Sequence edits in a nanobody designed against a Pseudomonadota ACT domain-containing protein

Target, an ACT domain-containing protein from Pseudomonadota: MFPVAIRVEVRNNRGVLASVAAAIAEQEANIDTVSFDDRDGRYTSMDFTVEVRDRVHLARIMRRIRALDTVVRINRKKG

Starting nanobody, numbered sequentially along the chain: QVQLQESGGGTVQPGGSLKLSCSAAPELISRVLIVGWFRQAPGQEREFVAGIVLYGPKIYYADSVKGRFTISRDNAMNAVYLQMNSVKAEDTAVYYCAASNNLKGYPDPDSYDYWGQGTQVTVSS

Predicted structure:
């Protein structure tokens, strides 16, 4: 397992941590940290550090998060 | 505006039981990953007691309380509880509820950004 940083940008911020956390847990991955940036008021950015097995596992996690209705964008943060 | 509030502290005999409650503001609970209990005796540093992960099944206990204390939560009430059984004199302390968005740092009080004001527990004959 190794840590990867991802940025998840969402519309509306109600229950979004719960929704994204559920998607990550569904893929059998652990969240280490989360931080929020909601300066826009209409959009919120969540930066997660997640423990993943490999690149295939990460791709599967990101695909499941991207499928959530509230998710506008998901990116792997550099590093 | 109060984000975390402890209650349930008091005096209890050795071997007795006491249940602490931590009430969390809904807007706080929706932005953190773990709620923990810490305690501080006079002249001591704050020490980790127990923690409950909000988005997963993991629960953590300090070795000194395993088998005696149980952490649990009620999602509808935004509350976290610490059931203290078989209490000992060394459990005498101010107990603090705390919350963090850094799960990996869970036993370190410096990893917690949100704290209640504490509730006194005194184990006395």
């Amino acid at each position: 397992m190794f840590p990867v940083a991802i940025r998840v940008e969402v519309r509306n911020n109600r229950g979004v941590l719960a929704s994204v956390a559920a998607a990550i847990a569904e893929q059998e991955a652990n969240i280490d940290t989360v931080s929020f940036d909601d300066r826009d008021g209409r959009y919120t950015s969540m930066d997660f550090t997640v423990e993943v097995r490999d690149r295939v596992h990460l791709a599967r996690i990101m695909r499941r998060i991207r499928a959530l209705d509230t998710v506008v964008r998901i990116n792997r943060k550099k590093g | 505006q109060v984000q975390l509030q402890e209650s349930g502290g008091g005096t209890v005999q050795p071997g007795g039981s006491l249940k602490l409650s931590c009430s969390a503001a809904p807007e706080l609970i929706s932005r953190v990953l773990i709620v923990g209990w810490f305690r501080q005796a006079p002249g001591q540093e704050r020490e980790f007691v127990a923690g409950i992960v909000l988005y997963g099944p993991k629960i953590y206990y300090a070795d000194s309380v395993k088998g005696r204390f149980t952490i649990s939560r009620d999602n509808a009430m935004n509350a976290v509880y610490l059931q203290m059984n078989s209490v000992k004199a060394e459990d005498t302390a101010v107990y603090y509820c705390a919350a963090s968005n850094n799960l990996k740092g869970y036993p370190d009080p410096d990893s917690y950004d949100y704290w209640g004001q504490g509730t006194q527990v005194t184990v006395s004959s």

Nothing was measured in the laboratory: every structure was predicted, and each effect was judged from the computed interface.

Trial 1 introduced L33Y/L103E/K104R into the starting design, the initial incumbent. Nanobody Leu33, in CDR1, lay against target Leu17, Ile31, Thr33 and Val34. In CDR3, Leu103 and Lys104 touched target Asp32 and hydrogen-bonded to it through the backbone, and Lys104 formed a salt bridge with target Glu51. The variant was a far poorer predicted binder and was discarded. It could not be placed reliably on the target. Tyrosine may have crowded the leucine's site, or glutamate may have been repelled by Asp32, but the effects were not separated.

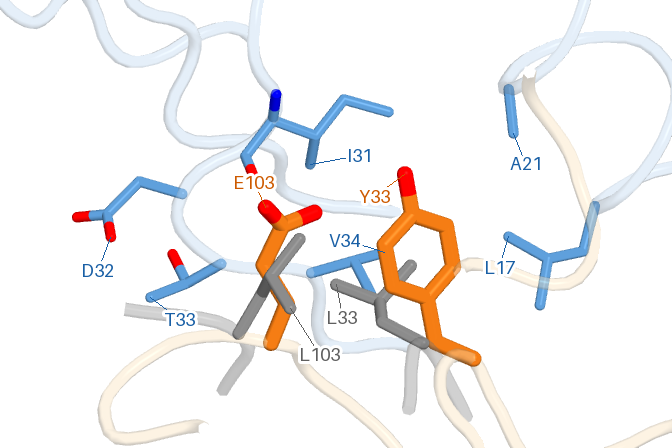
L33Y and L103E near target Leu17, Ile31, Asp32, Thr33 and Val34, with old side chains gray, new ones orange and target residues blue. Each close-up shows one of several predicted models, with close polar atoms joined by dashes; the text follows the consensus of the predictions, so the two can differ.

Trial 2 made the single edit V32S in CDR1, where the valine only grazed target Leu17. The modelled interaction became stronger, and the variant became the incumbent. Serine grazed Leu17 just as lightly, while nanobody Leu103 stopped packing against target Asp32. The contacts did not explain the gain; a small polar residue may simply have suited the loop better.

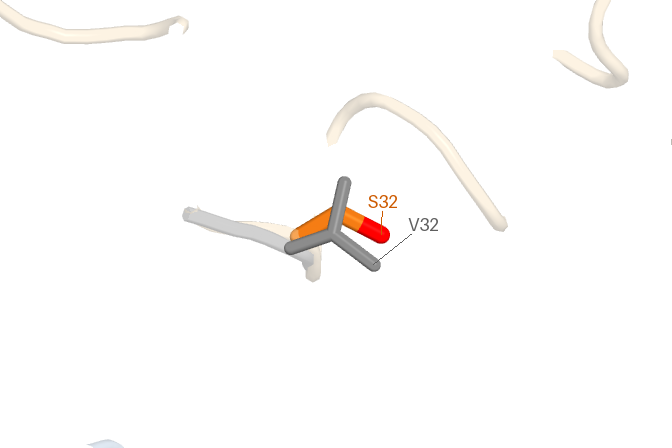
V32S, with no target residue near enough to be drawn.

Trial 3 combined S30R/S32R/L103N. Nanobody Ser30 brushed target Arg14, Leu17 and Phe36, Ser32 brushed Leu17, and Leu103 retained its backbone hydrogen bond to target Asp32. The combination was computed to be favorable and was carried forward as the incumbent. Asn103 kept that bond, packed against Asp32 and added a hydrogen bond to the backbone of target Ile31, although nanobody Lys104 lost its backbone bond to Asp32. Arg30 rested against target Arg14 despite their like charges, and Arg32 stayed marginal. An amide plausibly suited the polar strand edge better than leucine, but no edit could be credited individually.

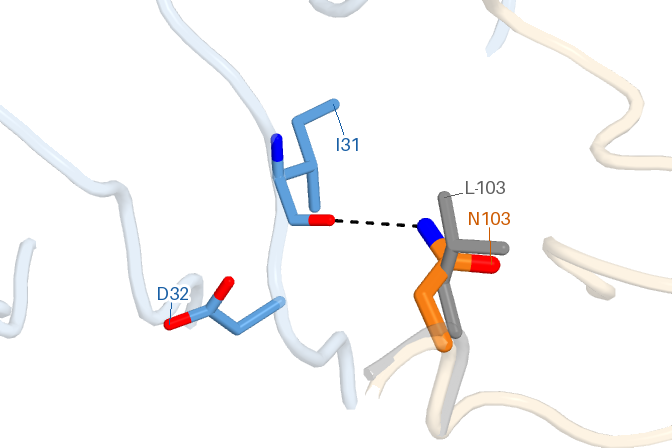
L103N beside target Ile31 and Asp32.

Trial 4 tested R30D/D108N/D110G. Nanobody Arg30 lay against Arg14 in a target loop, whereas the CDR3 residues Asp108 and Asp110 made no persistent target contact. Predicted binding was essentially unchanged, and the incumbent stayed. Asp30 only skimmed target Gly15 and Leu17, and Asn108 and Gly110 remained out of contact. Reversing the charge beside Arg14 thus produced no salt bridge, though opposing effects among the edits could have cancelled.

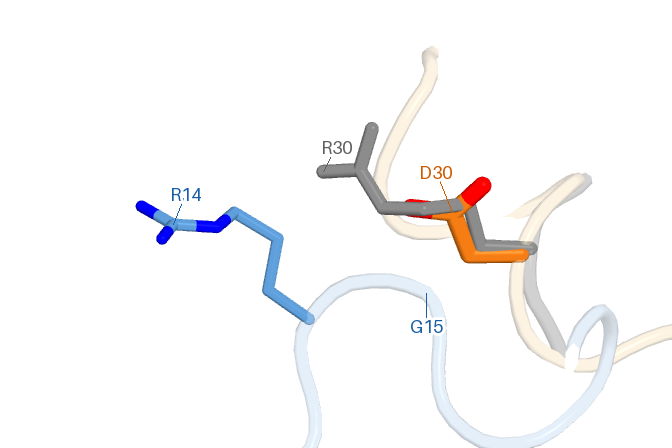
R30D near target Arg14 and Gly15.

Trial 5 applied R30D/Y55H/K104R. Arg30 contacted target Arg14, Tyr55 in CDR2 rested on the target's helical Leu17, Ala18 and Ala21, and Lys104 now formed salt bridges with target Asp32 and Glu51. The modelled interaction became much weaker, and the edits were dropped. No dependable arrangement of the complex emerged. The smaller, more polar histidine may have covered the nonpolar helix face poorly, although the other edits could have contributed.

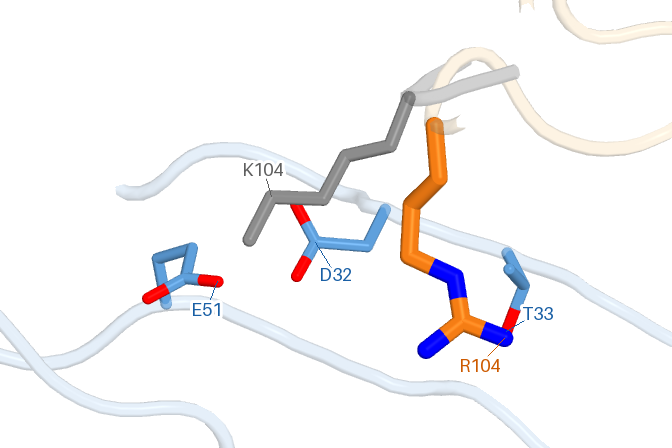
K104R, laid onto the earlier design's pose, with target Asp32, Thr33 and Glu51.

Trial 6 made R30S/R31T/N101I. Beside the contact of Arg30 with target Arg14, nanobody Arg31 packed against target Phe36 and formed a salt bridge with Asp38. Asn101, in CDR3, touched target Val34 and hydrogen-bonded to its backbone through both main chain and side chain. The set was computed to be strongly unfavorable and was not kept. Ser30 merely brushed Leu17, Thr31 retained Phe36 without the salt bridge, and Ile101 kept its packing and main-chain bond but could offer no side-chain bond. The lost polar interactions were a likely cause.

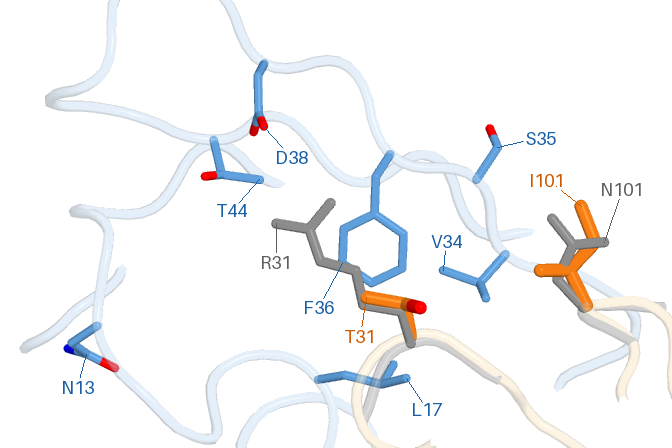
N101I and R31T among target Leu17, Val34, Ser35, Phe36 and Asp38.

In trial 7, L33F/Y55K/N101D altered the leucine lying on target Leu17, Ile31, Thr33 and Val34, the tyrosine on the target helix and the asparagine bonded to target Val34. A far poorer predicted binder resulted, leaving the incumbent in place. Its position on the target was uncertain. Each edit was a plausible cause: phenylalanine added bulk, lysine brought charge to a nonpolar surface, and aspartate lacked the side-chain hydrogen-bond donor of asparagine.

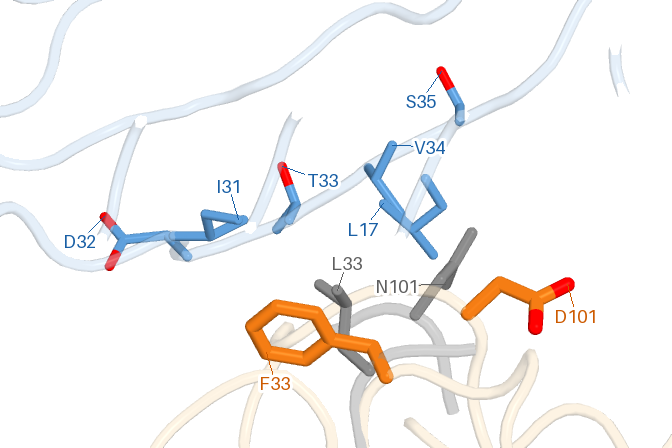
L33F and N101D, laid onto the earlier design's pose, with target Leu17 and Ile31 through Ser35.

Trial 8 examined K104R alone, at the lysine that touched target Asp32 and paired with the charges of Asp32 and Glu51. The edit was computed to be about neutral, and lysine was retained. Arg104 still packed against Asp32 but formed no salt bridges. Those particular pairings therefore seemed dispensable, at least while the position stayed positive, and K104R was unlikely to have driven the losses in trials 1 and 5.

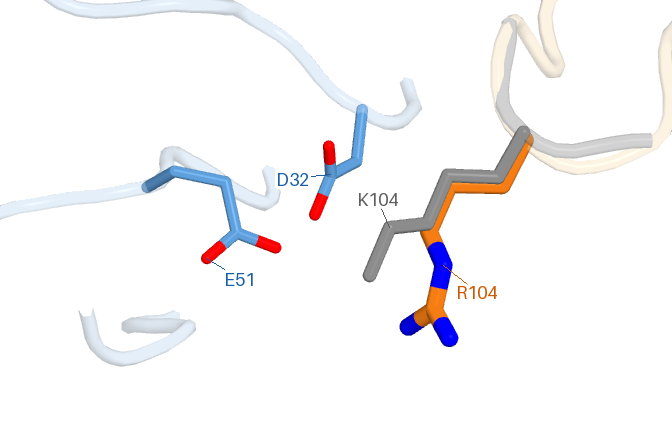
K104R beside target Asp32 and Glu51.

Trial 9 examined R30D alone, replacing the nanobody arginine that leaned on target Arg14. The modelled interaction weakened, so the incumbent stood. Asp30 made only a glancing contact with target Leu17. Packing by the long arginine side chain may have outweighed the repulsion between like charges. The neutral result of trial 4 suggested that removing Asp108 and Asp110 had offset this loss, perhaps by restoring the net charge of a nanobody facing several acidic target residues.

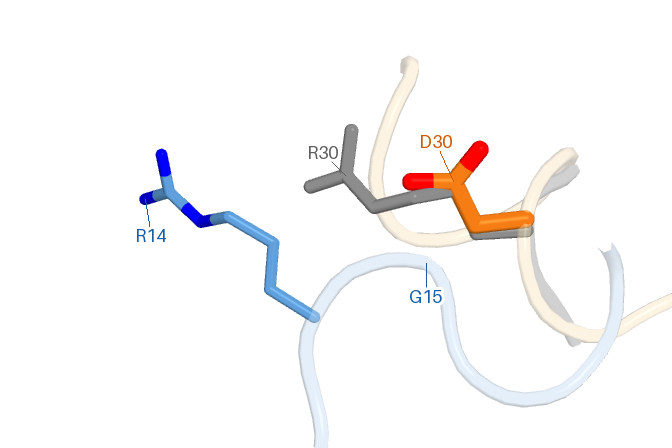
R30D with target Arg14 and Gly15.

Trial 10 introduced R31D, where the nanobody arginine lay on target Phe36 and paired with Asp38. This variant was a much poorer predicted binder and was set aside. No trustworthy binding geometry was obtained. Aspartate probably turned the attraction to Asp38 into repulsion, while offering little surface to the aromatic ring.

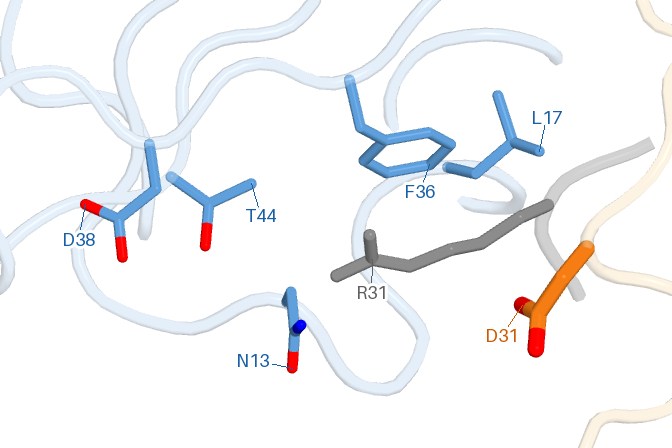
R31D near target Leu17, Phe36, Asp38 and Thr44.

Trial 11 comprised R30H/R32H/N103F. Nanobody Arg30 touched target Arg14, Arg32 grazed Leu17, and Asn103 hydrogen-bonded to the backbone of target Ile31 and Asp32. The edits were computed to be highly unfavorable and were abandoned. The complex had no well-defined pose. Phenylalanine could not have supplied the side-chain hydrogen bond of asparagine, and the histidines reduced positive charge; either might have mattered.

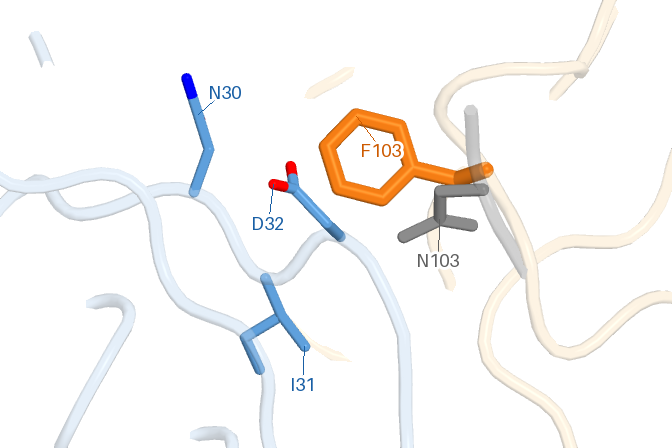
N103F beside target Asn30, Ile31 and Asp32.

Trial 12 tested R32K/L33F/Y55H. Nanobody Arg32 lay at the fringe of target Leu17, Leu33 sat between that residue and the target strand, and Tyr55 covered Leu17, Ala18 and Ala21. The modelled interaction was far weaker, and the incumbent was unchanged. The nanobody could not be positioned with confidence. Because R32K was conservative and peripheral, disruption of the neighboring hydrophobic contacts at positions 33 and 55 seemed the likelier explanation.

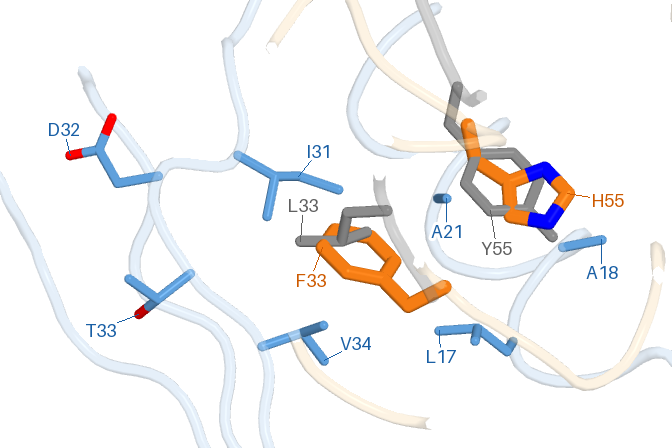
L33F and Y55H with target Leu17, Ala18, Ala21 and Ile31 through Val34.

Trial 13 joined R31K/Y55F/K104T. Nanobody Arg31 engaged target Phe36 and Asp38, Tyr55 the helix face, and Lys104 the acidic Asp32 and Glu51. The variant was a poorer predicted binder and was not adopted. Phe55 preserved the contacts with Leu17, Ala18 and Ala21, suggesting that the ring did most of the packing there. Lys31 and Thr104 still touched Phe36 and Asp32, respectively, but neither formed a salt bridge, which may have accounted for the decline.

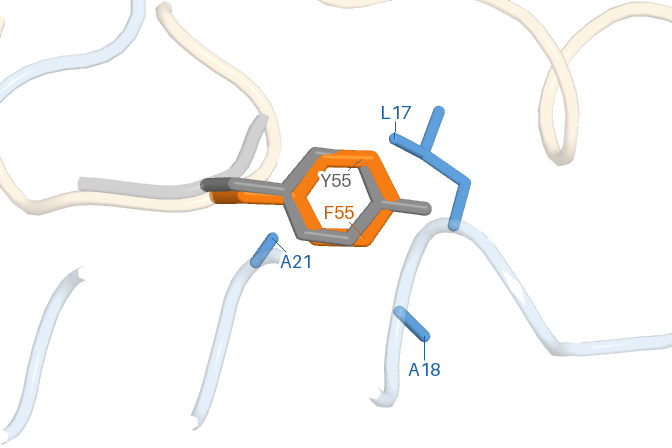
Y55F against target Leu17, Ala18 and Ala21.

Trial 14 made R31Y/Y55G/N103E, changing the arginine paired with target Asp38, the tyrosine on the target helix and the asparagine bonded to target Ile31 and Asp32. Together these were computed to be very unfavorable, and none was kept. No convincing pose was found. Tyrosine removed the charge facing Asp38, glycine removed the ring covering the helix, and glutamate put an acid beside Asp32, so several causes were possible.

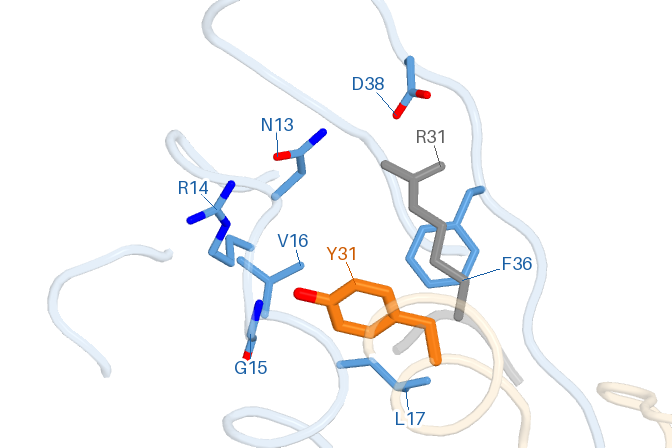
R31Y, laid onto the earlier design's pose, with target Arg14, Leu17, Phe36 and Asp38.

Trial 15 applied R31K/N102R/N103Y. Nanobody Arg31 contacted target Phe36 and Asp38, Asn102 lay against target Thr33, and Asn103 bonded to the adjoining strand backbone. The modelled interaction weakened sharply, and the incumbent remained. The binding mode was unresolved. Since R31K had been compatible with a defined complex in trial 13, the bulkier CDR3 residues were the likelier cause, perhaps by holding the loop away from the strand.

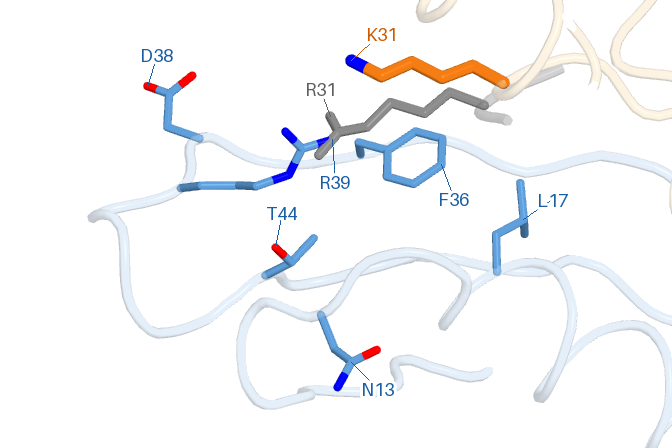
R31K near target Leu17, Phe36, Asp38 and Arg39.

Trial 16 made the single edit Y55R at the tyrosine covering target Leu17, Ala18 and Ala21. The outcome was a far poorer predicted binder, which was discarded. It lacked a reliable placement on the target. A flexible, charged side chain probably could not replace a flat ring on this nonpolar surface, consistent with the combinations containing histidine, lysine or glycine there and with the packing preserved by phenylalanine.

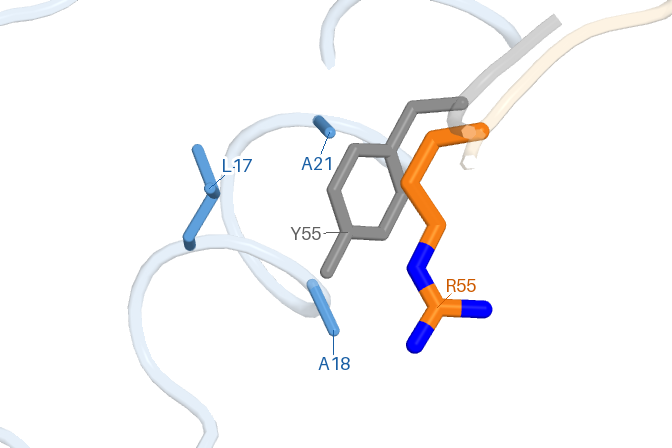
Y55R, laid onto the earlier design's pose, with target Leu17, Ala18 and Ala21.

Trial 17 combined I29V/R30D/I59L. Nanobody Ile29 in CDR1 and Ile59 in CDR2 had no lasting target contacts, while Arg30 touched target Arg14. The combination was computed to be strongly unfavorable and was dropped. Asp30 hydrogen-bonded to the backbone of target Gly15, and Val29 and Leu59 stayed out of contact. The contacts did not explain why the loss exceeded that of R30D alone; one or both isoleucines may have supported the binding loops.

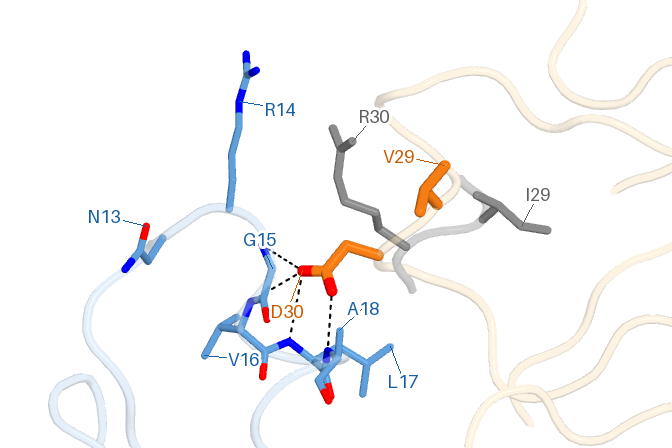
R30D and I29V near target Asn13 through Ala18.

Trial 18 introduced R31L at the nanobody arginine engaging target Phe36 and Asp38. The modelled interaction became much weaker, and the incumbent was retained. Leucine still packed against Phe36, but the salt bridge disappeared, as did the packing of nanobody Arg30 on target Arg14 and of Leu33 on target Leu17. Hydrophobic contact alone was apparently insufficient, and the pairing with Asp38 may have helped to seat CDR1 as a whole.

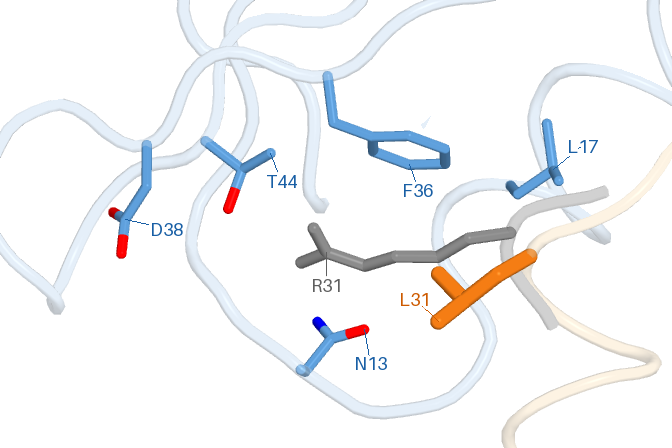
R31L near target Leu17, Phe36, Asp38 and Thr44.

The best design was the incumbent from trial 3, which differed from the start by S30R/V32R/L103N. It was a far better predicted binder than the starting nanobody, with a confidently modelled interface.

Final sequence: QVQLQESGGGTVQPGGSLKLSCSAAPELIRRRLIVGWFRQAPGQEREFVAGIVLYGPKIYYADSVKGRFTISRDNAMNAVYLQMNSVKAEDTAVYYCAASNNNKGYPDPDSYDYWGQGTQVTVSS

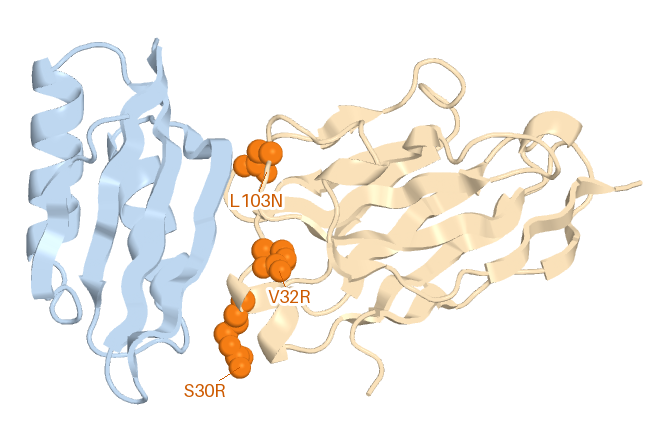
The whole final complex, with the target pale blue, the nanobody pale orange and side chains differing from the start as orange spheres.

For this target, the predictions favored hydrophobic packing flanked by specific polar contacts. The clearest preferences, supported by single edits, were for nanobody Arg31, spanning target Phe36 and Asp38, and Tyr55, whose ring covered Leu17, Ala18 and Ala21. Leu33 appeared to suit the space between the target helix and strand, although its aromatic replacements were tested only in combinations. Compact polar residues at nanobody positions 101 to 103, all asparagine in the best design, lined target Ile31 through Val34, with Asn101 and Asn103 hydrogen-bonding to the backbone. Position 104 accepted lysine or arginine beside target Asp32, and position 30 preferred arginine to aspartate despite the nearby target Arg14.

The predictions argued against losing the salt bridge to target Asp38 or placing charge on the nonpolar helix face. Less directly, they disfavored large rings at nanobody positions 33 and 103, acids facing the target strand, and the assumption that conservative edits away from the interface were harmless.